# Fitting an antibody Fv to a minor tail protein

The site on this minor tail protein poses a mixed chemical problem. One helix displays a phenylalanine among small alanines and polar groups, while a nearby loop and helix present a tyrosine, a lysine and an arginine. A binder must cover nonpolar surface while leaving the polar groups either partnered or open to water.

Target sequence: MARDVDVKLNLPGIREVLKAPGVQGMLAERGEQVRRAASANVGGNAFDRAQYRAGLSSEVQVHRVEAVARIGTTYKGGKRIEAKHGTLARSIGAAS

Starting Fv: VH: QITLKESGPTLVKPTQTLTLTCTVSGFSSPHQLDHWIRQPPGKALEWLGVIFANDEKFYNAAFMSRLTITKDNSKNQVVLTMNNMDPVDTATYYCARNGYGPRGIDYWGQGTLVTVSS VL: DIQMTQSPSSLSASVGDRVTITCKASQDVYEKVAWYQQKPGKAPKLLIYDADDRATGVPDRFSGSGYGTDFTFTISSLQPEDIATYFCQQRYNAPVTFGQGTKLEIK

In silico complex, binder last:
Amino acid sequence: MARDVDVKLNLPGIREVLKAPGVQGMLAERGEQVRRAASANVGGNAFDRAQYRAGLSSEVQVHRVEAVARIGTTYKGGKRIEAKHGTLARSIGAAS
Amino acid sequence: QITLKESGPTLVKPTQTLTLTCTVSGFSSPHQLDHWIRQPPGKALEWLGVIFANDEKFYNAAFMSRLTITKDNSKNQVVLTMNNMDPVDTATYYCARNGYGPRGIDYWGQGTLVTVSS
Amino acid sequence: DIQMTQSPSSLSASVGDRVTITCKASQDVYEKVAWYQQKPGKAPKLLIYDADDRATGVPDRFSGSGYGTDFTFTISSLQPEDIATYFCQQRYNAPVTFGQGTKLEIK
Repeated sequence: MARDVDVKLNLPGIREVLKAPGVQGMLAERGEQVRRAASANVGGNAFDRAQYRAGLSSEVQVHRVEAVARIGTTYKGGKRIEAKHGTLARSIGAAS
Repeated sequence: QITLKESGPTLVKPTQTLTLTCTVSGFSSPHQLDHWIRQPPGKALEWLGVIFANDEKFYNAAFMSRLTITKDNSKNQVVLTMNNMDPVDTATYYCARNGYGPRGIDYWGQGTLVTVSS
Repeated sequence: DIQMTQSPSSLSASVGDRVTITCKASQDVYEKVAWYQQKPGKAPKLLIYDADDRATGVPDRFSGSGYGTDFTFTISSLQPEDIATYFCQQRYNAPVTFGQGTKLEIK
């Protein structure tokens, strides 16, 4: 599940992930964790935050995730993560 | 599919105001960011500023006192206004767009060369 | 302002060679670096974004890596159509800044 993160968006793949019943419940819980971590990560400047908000307003409703580590530390775990098209379902279970 | 085209004068005299219009054909989204970027002949790209879909704006501080970016959503246009032009402002001017959020700048106009000369 | 210092400024290589270009940011920009190709008289074309993600339609011989301040762009097997100038770009803070470019030629 999910996370509002710094993700590269693949809209068709993300829509398919969001349709799965269990994924929706996990997205709700992980999305809250990610939102809390994103709110706590105030390290960005105004431009970075404006870009982050623009990314959150895309069609993707999730966001996963593990997101937590990625958002808070900003290291590149992109393949499981947060930011990658088509990989969102795989990174849902690793949200710590 | 999405195209951007810059239009406006190609020759401007020192001290005059440059106005360039970027006309965007095709897809528009609430997540777009529209940039103006220039390239002096033989030099690196130089970012001028950006306007977000929600009208937030950020300008390069080096140009902020003479630079304005606005948009007209009814005409799908983004407008650059730059006052007090100088010969060092001679460059190719591009409009460019992040189509799907802040990843990379994936759509570029063809560019228009603006020469500033007496 | 975050300076992006690119190396080398030019290079010449043969078809089939592996080409590597580096870019160093003057401050931490995390993964927020993109790479562009620009051919003479044309607008830049996005190849890589967020350090290591290929843009749609970009051949897999193009790749990127890096985090923080040190970034690398690689062409695994140079093709004749890859003659161009290549730029890195950071998007972490305004002003958005570009490297000065690496002119790539085929010998």

All structures and outcomes here were computed rather than measured, so every verdict on binding is a prediction. In each round a script mutated the incumbent, the best design so far. Binder residues are marked heavy or light, and all others belong to the target. Numbering is sequential along each chain and follows no antibody scheme.

## Round 1

Heavy Phe58Ile with light Tyr30Ser was predicted to be very harmful. Heavy Phe58, in CDR-H2, had rested against target Ala46, Phe47 and Ala50, whereas light Tyr30 had no consistent partner. The variant could not be placed reliably. Loss of the contacting ring was the likelier cause, although neither mutation was tested alone.

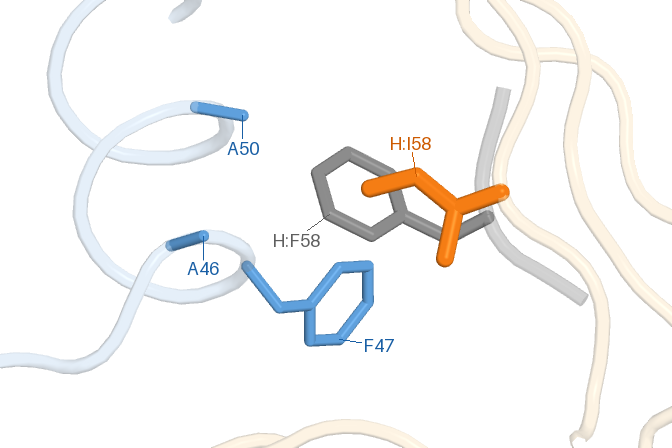
Heavy Phe58Ile overlaid on the earlier pose, with the old side chain gray, the new one orange, and target Ala46, Phe47 and Ala50 blue. Dashes in these pictures mark polar contacts in a single prediction; the description keeps to bonds found in a majority of the models.

## Round 2

Heavy Phe58Ala with light Asp52Glu was expected to hurt badly. Alanine removed the same ring, while glutamate lengthened a CDR-L2 side chain that had formed a salt bridge with target Lys76. Again no dependable pose emerged, strengthening the suspicion that the aromatic contact mattered.

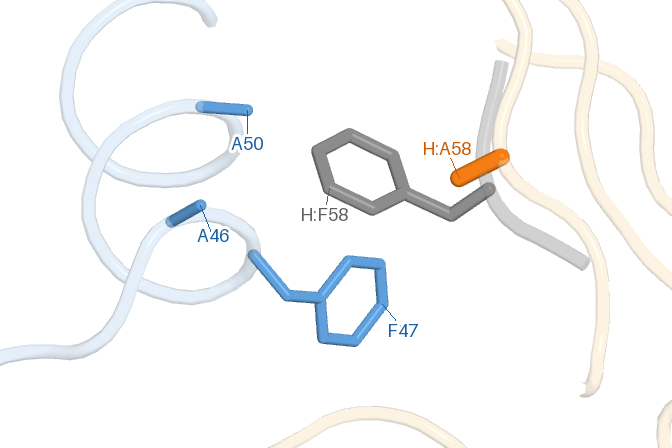
Heavy Phe58Ala overlaid on the earlier pose beside target Ala46, Phe47 and Ala50.

## Round 3

Light Arg91Tyr and Asn93Asp, both in CDR-L3, were predicted to be harmless but no improvement, and the incumbent stayed. Side-chain hydrogen bonds to target Gln51 and Asn45 disappeared, while the backbone bond to Gln51 survived. A new bond from light Lys32 to the backbone of target Lys76 may have compensated.

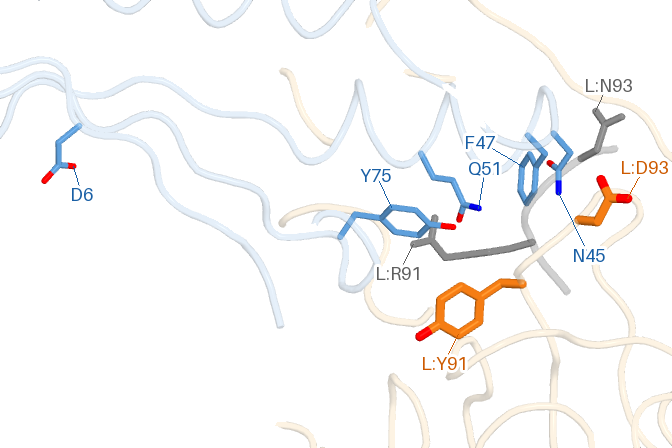
Light Arg91Tyr and Asn93Asp with target Asn45, Phe47 and Gln51.

## Round 4

Light Tyr49Gln with light Arg91Leu was computed to be unfavorable. Leucine could not reproduce arginine's side-chain hydrogen bond to target Gln51, and the framework tyrosine, though without steady target contact, may have supported nearby loops. With no reliable pose, the cause remained open.

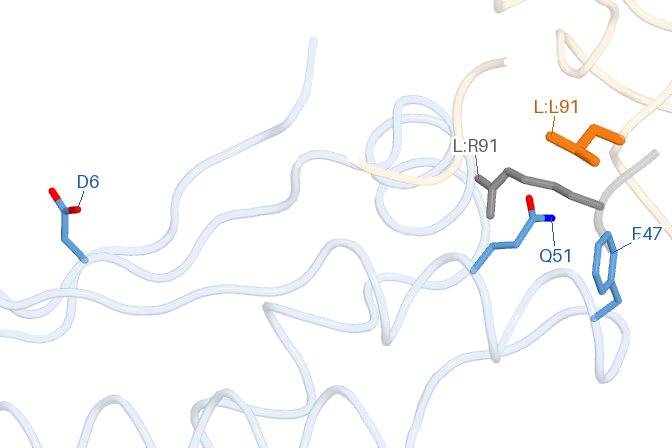
Light Arg91Leu with target Asp6, Phe47 and Gln51.

## Round 5

Heavy Pro102Val with light Asp50Thr was computed to be neutral and was not kept. In CDR-H3, valine still touched target Gln51 but exchanged Gly55 for Tyr75. Threonine lay against target Lys76 in place of a backbone hydrogen bond, and light Arg91 lost a bond to Gln51. These exchanges apparently balanced.

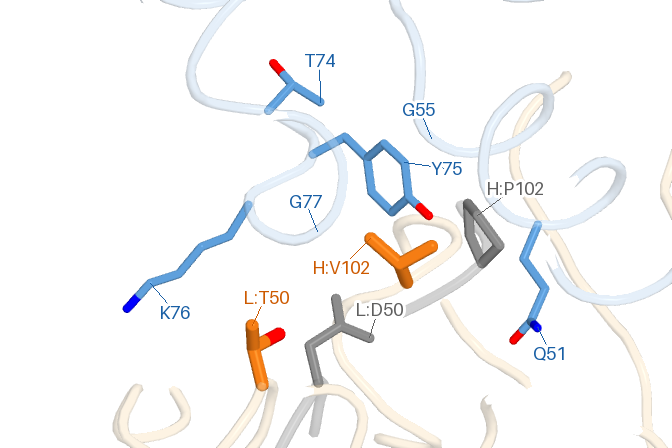
Heavy Pro102Val and light Asp50Thr among target Gln51, Gly55, Tyr75 and Lys76.

## Round 6

Heavy Asp106Glu with light Arg91Met was predicted to stabilize the complex, and this variant became the incumbent. Methionine kept the backbone bond to target Gln51 and packed against both Gln51 and Phe47, as suits a flexible, nonpolar side chain. Heavy residue 106 made no steady target contact in either form.

Elsewhere, heavy Tyr100 reached target Thr74, and heavy Gly101 gained backbone hydrogen bonds to Thr74 and Tyr75. Contacts with target Gly55 and Ser57 and a bond to Asn45 were lost. Either mutation could have caused this rearrangement.

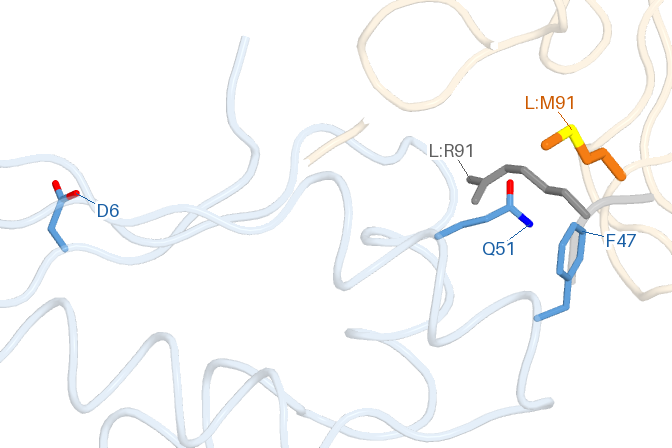
Light Arg91Met with target Asp6, Phe47 and Gln51.

## Round 7

Light Asp50Trp alone was predicted to destabilize the complex greatly. Like aspartate, tryptophan touched target Lys76, but its surroundings shifted: light Lys32 bonded to target Gln51, heavy Pro102 left Ala54, and light Glu31 moved its packing from Arg80 to Lys76. The bulky indole seemed to fit poorly among these neighbors.

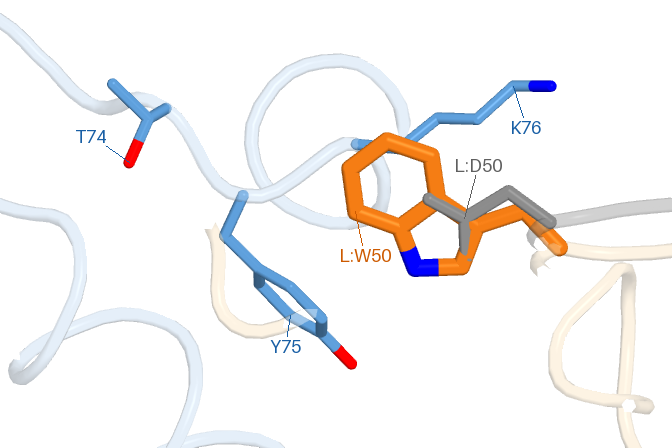
Light Asp50Trp beside target Thr74, Tyr75 and Lys76.

## Round 8

Heavy Pro30Ile with light Tyr30Ile was computed to be strongly unfavorable. Light Tyr30 by now lay against target Arg80. Isoleucine preserved that contact, but light Glu31 and Tyr92 lost theirs with the same arginine. Heavy residue 30 had no steady contact, although replacing proline could have loosened CDR-H1.

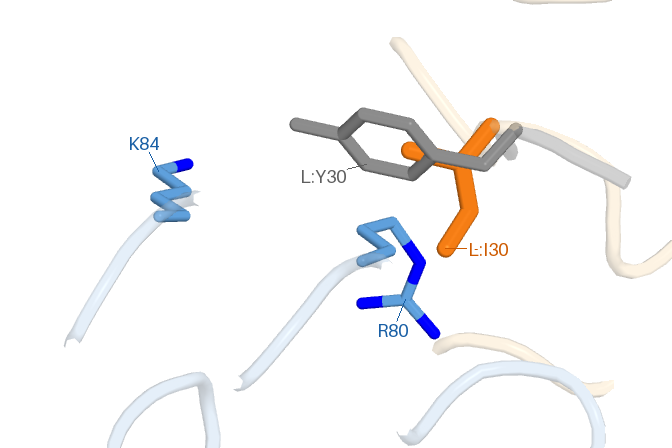
Light Tyr30Ile with target Arg80 and Lys84.

## Round 9

Heavy Pro102Gly with light Tyr92Phe was expected to hurt. Phenylalanine retained tyrosine's contacts with target Asn45, Asp48 and Arg80. Glycine only grazed Gln51, where proline had covered Gln51, Ala54 and Tyr75. Heavy Gly101 also lost its backbone bonds, and heavy Arg103 approached the like charge of target Lys76, suggesting a slackened CDR-H3.

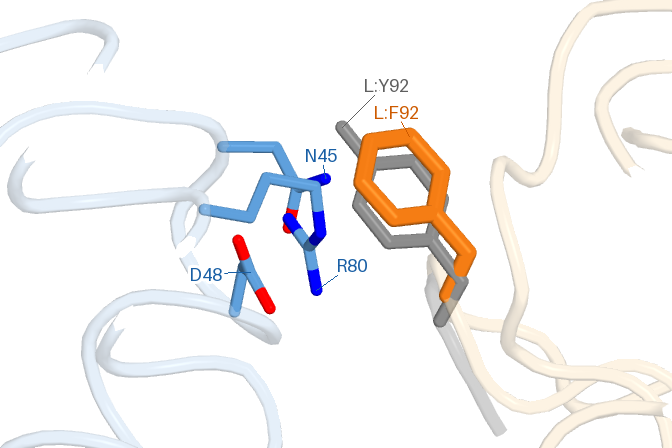
Light Tyr92Phe with target Asn45, Asp48 and Arg80.

## Round 10

Heavy Glu56Ala was predicted to be helpful and was carried forward. It removed a CDR-H2 salt bridge to target Arg53 and added nothing, so the contacts did not explain the gain. Possibly the ion pair had not repaid the cost of desolvating and ordering its partners.

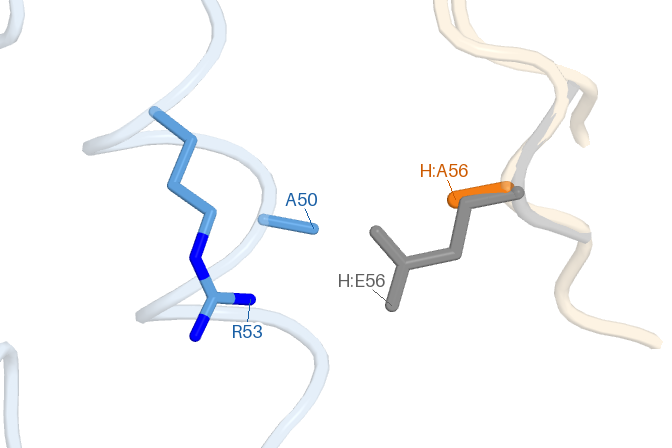
Heavy Glu56Ala with target Ala50 and Arg53.

## Round 11

Combining heavy Gly101Gln with light Asp50Trp was predicted to be very harmful. Glycine's backbone had bonded to target Thr74 and Tyr75, and aspartate had touched Lys76, but the variant had no credible pose. Since tryptophan had already fared poorly alone, glutamine's share was unclear.

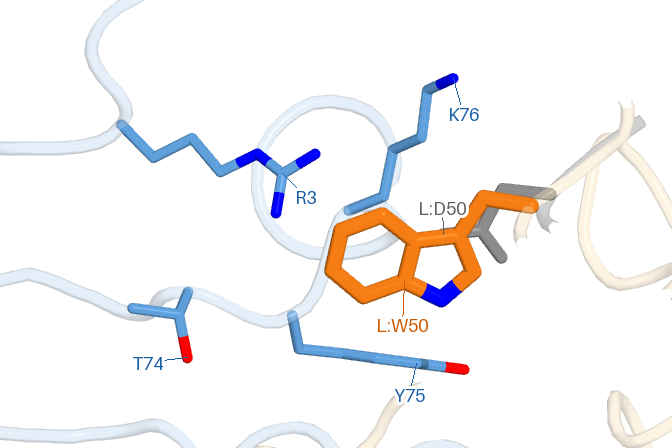
Light Asp50Trp with target Arg3, Thr74, Tyr75 and Lys76.

## Round 12

Heavy Ala56Glu with light Ala94Ser was computed to be unfavorable. The salt bridge to target Arg53 returned, and serine kept alanine's contact with Phe47. New contacts from heavy Val50 to Phe47 and light Tyr92 to Asn45 did not rescue the pair. Undoing round 10 may have been enough to explain the decline.

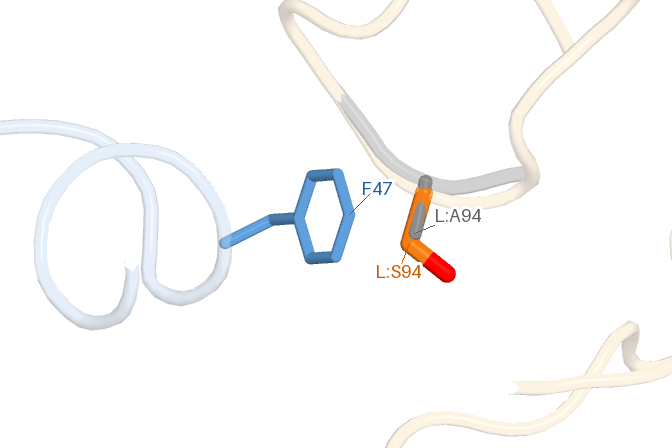
Light Ala94Ser beside target Phe47.

## Round 13

Heavy Gly101Gln with light Ala94Ser was expected to hurt severely. Serine again touched target Phe47. Glutamine leaned on Thr74, but the backbone bonds to Thr74 and Tyr75 vanished, as did packing of heavy Tyr100 on Thr74 and heavy Pro102 on Gln51. Glycine probably allowed a conformation or close approach that glutamine could not.

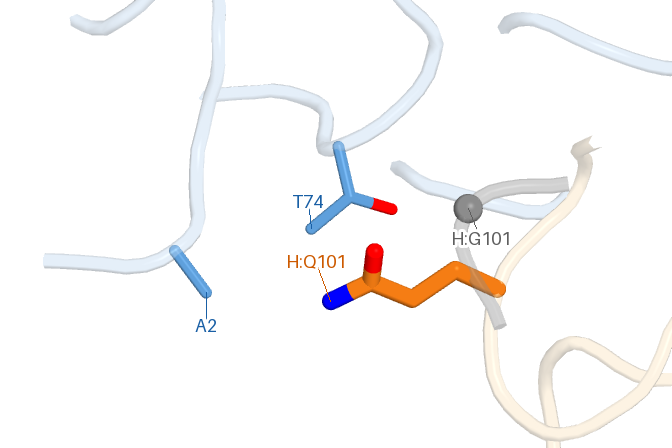
Heavy Gly101Gln with target Ala2 and Thr74.

## Round 14

Heavy Tyr100Leu and Gly101Gln together were predicted to destabilize the complex sharply. Leucine lost tyrosine's contact with target Thr74. Glutamine formed its own hydrogen bond to Thr74, but this appeared a poor substitute for glycine's backbone pairing, which was again absent.

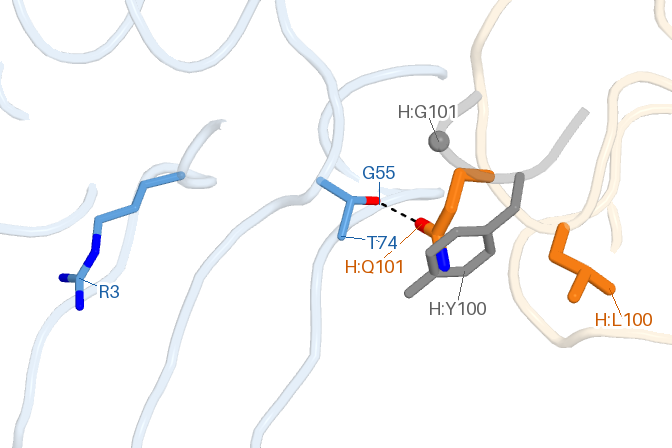
Heavy Tyr100Leu and Gly101Gln with target Arg3, Gly55 and Thr74.

## Round 15

Light Lys32Asn with light Asp50Trp was expected to help, and both mutations entered the incumbent. In CDR-L1, asparagine hydrogen-bonded to target Tyr75, which lysine had merely touched. Tryptophan now spanned Tyr75 and Lys76, while light Glu31 gained packing on Lys76 and heavy Val50 on Phe47.

The contrast with round 7 suggested that the shorter, neutral neighbor let the indole settle against the target's tyrosine. Asparagine was never tested alone, however, and heavy residue 56 had also changed since then.

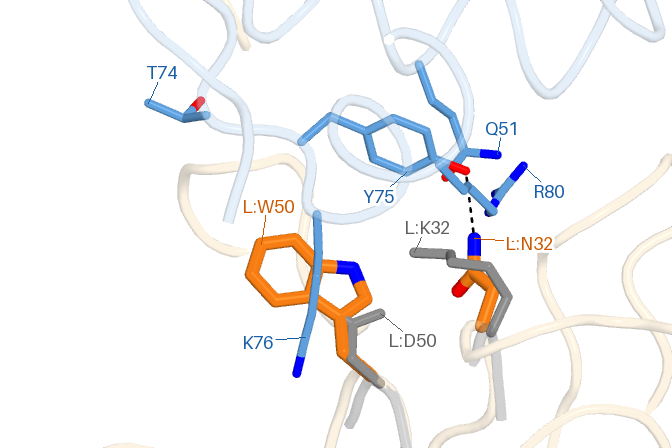
Light Lys32Asn and Asp50Trp with target Gln51, Tyr75 and Lys76.

## Round 16

Light Trp50Asp with light Asn93Asp was predicted to be harmful. Light residue 50 kept target Lys76 but gave up Tyr75, and light Glu31 lost its packing on Arg80. Light residue 93 still touched Asn45, so removal of the indole was the more plausible cause.

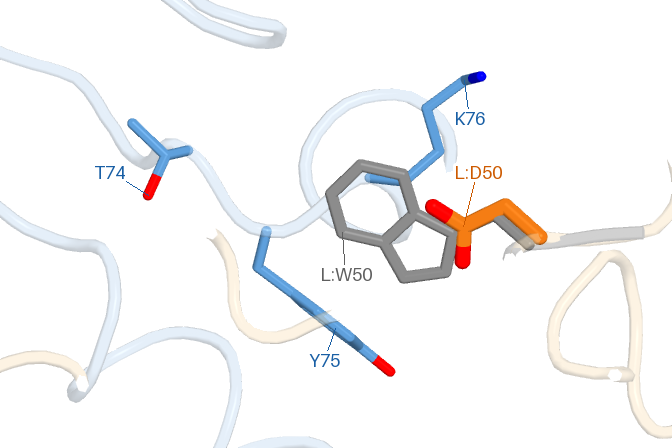
Light Trp50Asp beside target Thr74, Tyr75 and Lys76.

## Round 17

Heavy Pro102Thr alone was computed to be unfavorable. Threonine maintained contact with target Gln51 and Ala54 but not Tyr75, and heavy Gly101 lost its backbone bonds, as in round 9. Proline's ring probably held its neighbor in position to make them.

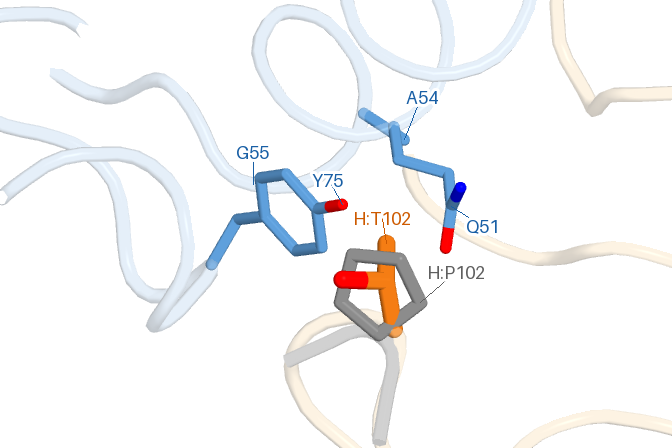
Heavy Pro102Thr with target Gln51, Ala54, Gly55 and Tyr75.

## Round 18

Heavy Phe52Arg was predicted to be severely harmful. This CDR-H2 ring had covered target Phe47, Ala50, Gln51 and Ala54, and no trustworthy pose remained without it. A charged guanidinium was presumably ill suited to that largely nonpolar helix face.

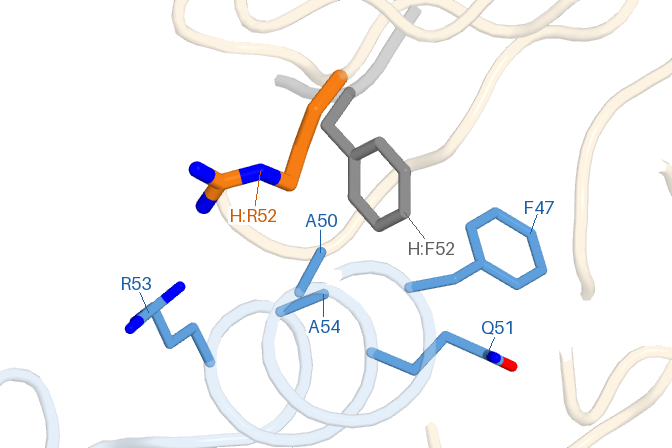
Heavy Phe52Arg overlaid on the earlier pose near target Phe47, Ala50, Gln51 and Ala54.

## The resulting design

The best design came from round 15 and carried heavy Glu56Ala and Asp106Glu with light Lys32Asn, Asp50Trp and Arg91Met. It was computed to be far more favorable than the start, although its interface was predicted with only moderate confidence.

Final Fv: VH: QITLKESGPTLVKPTQTLTLTCTVSGFSSPHQLDHWIRQPPGKALEWLGVIFANDAKFYNAAFMSRLTITKDNSKNQVVLTMNNMDPVDTATYYCARNGYGPRGIEYWGQGTLVTVSS VL: DIQMTQSPSSLSASVGDRVTITCKASQDVYENVAWYQQKPGKAPKLLIYWADDRATGVPDRFSGSGYGTDFTFTISSLQPEDIATYFCQQMYNAPVTFGQGTKLEIK

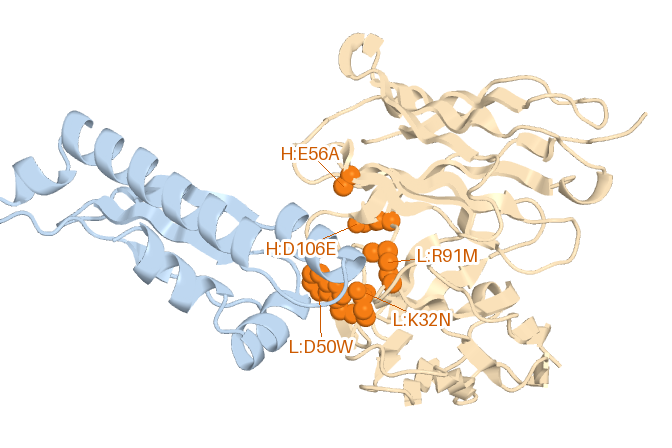
The final complex, with the target pale blue, the binder pale orange and side chains that differ from the start as orange spheres.

## What this target wants

The predictions favored a nonpolar enclosure for target Phe47, built from aromatic heavy Phe52 and Phe58, heavy Val50, and light Met91, Ala94 and Val96. At target Thr74 and Tyr75, they favored backbone pairing through heavy Gly101, flanked by heavy Tyr100 and Pro102. Light Trp50 suited Tyr75 and Lys76 when accompanied by light Asn32. Acidic light Asp52 and Asp53 met target Lys76, while light Glu31, Tyr30 and Tyr92 surrounded Arg80, though none of these was tested singly.

The predictions disfavored arginine at heavy 52, glutamate at heavy 56 despite its salt bridge, and light Trp50 alongside light Lys32. Variants with smaller aliphatic residues at heavy 58 or glutamine at heavy 101 also fared poorly, always with a second mutation present. At heavy 102, valine was tolerated before the backbone pairing formed, but proline was preferred to glycine or threonine once that pairing was in place.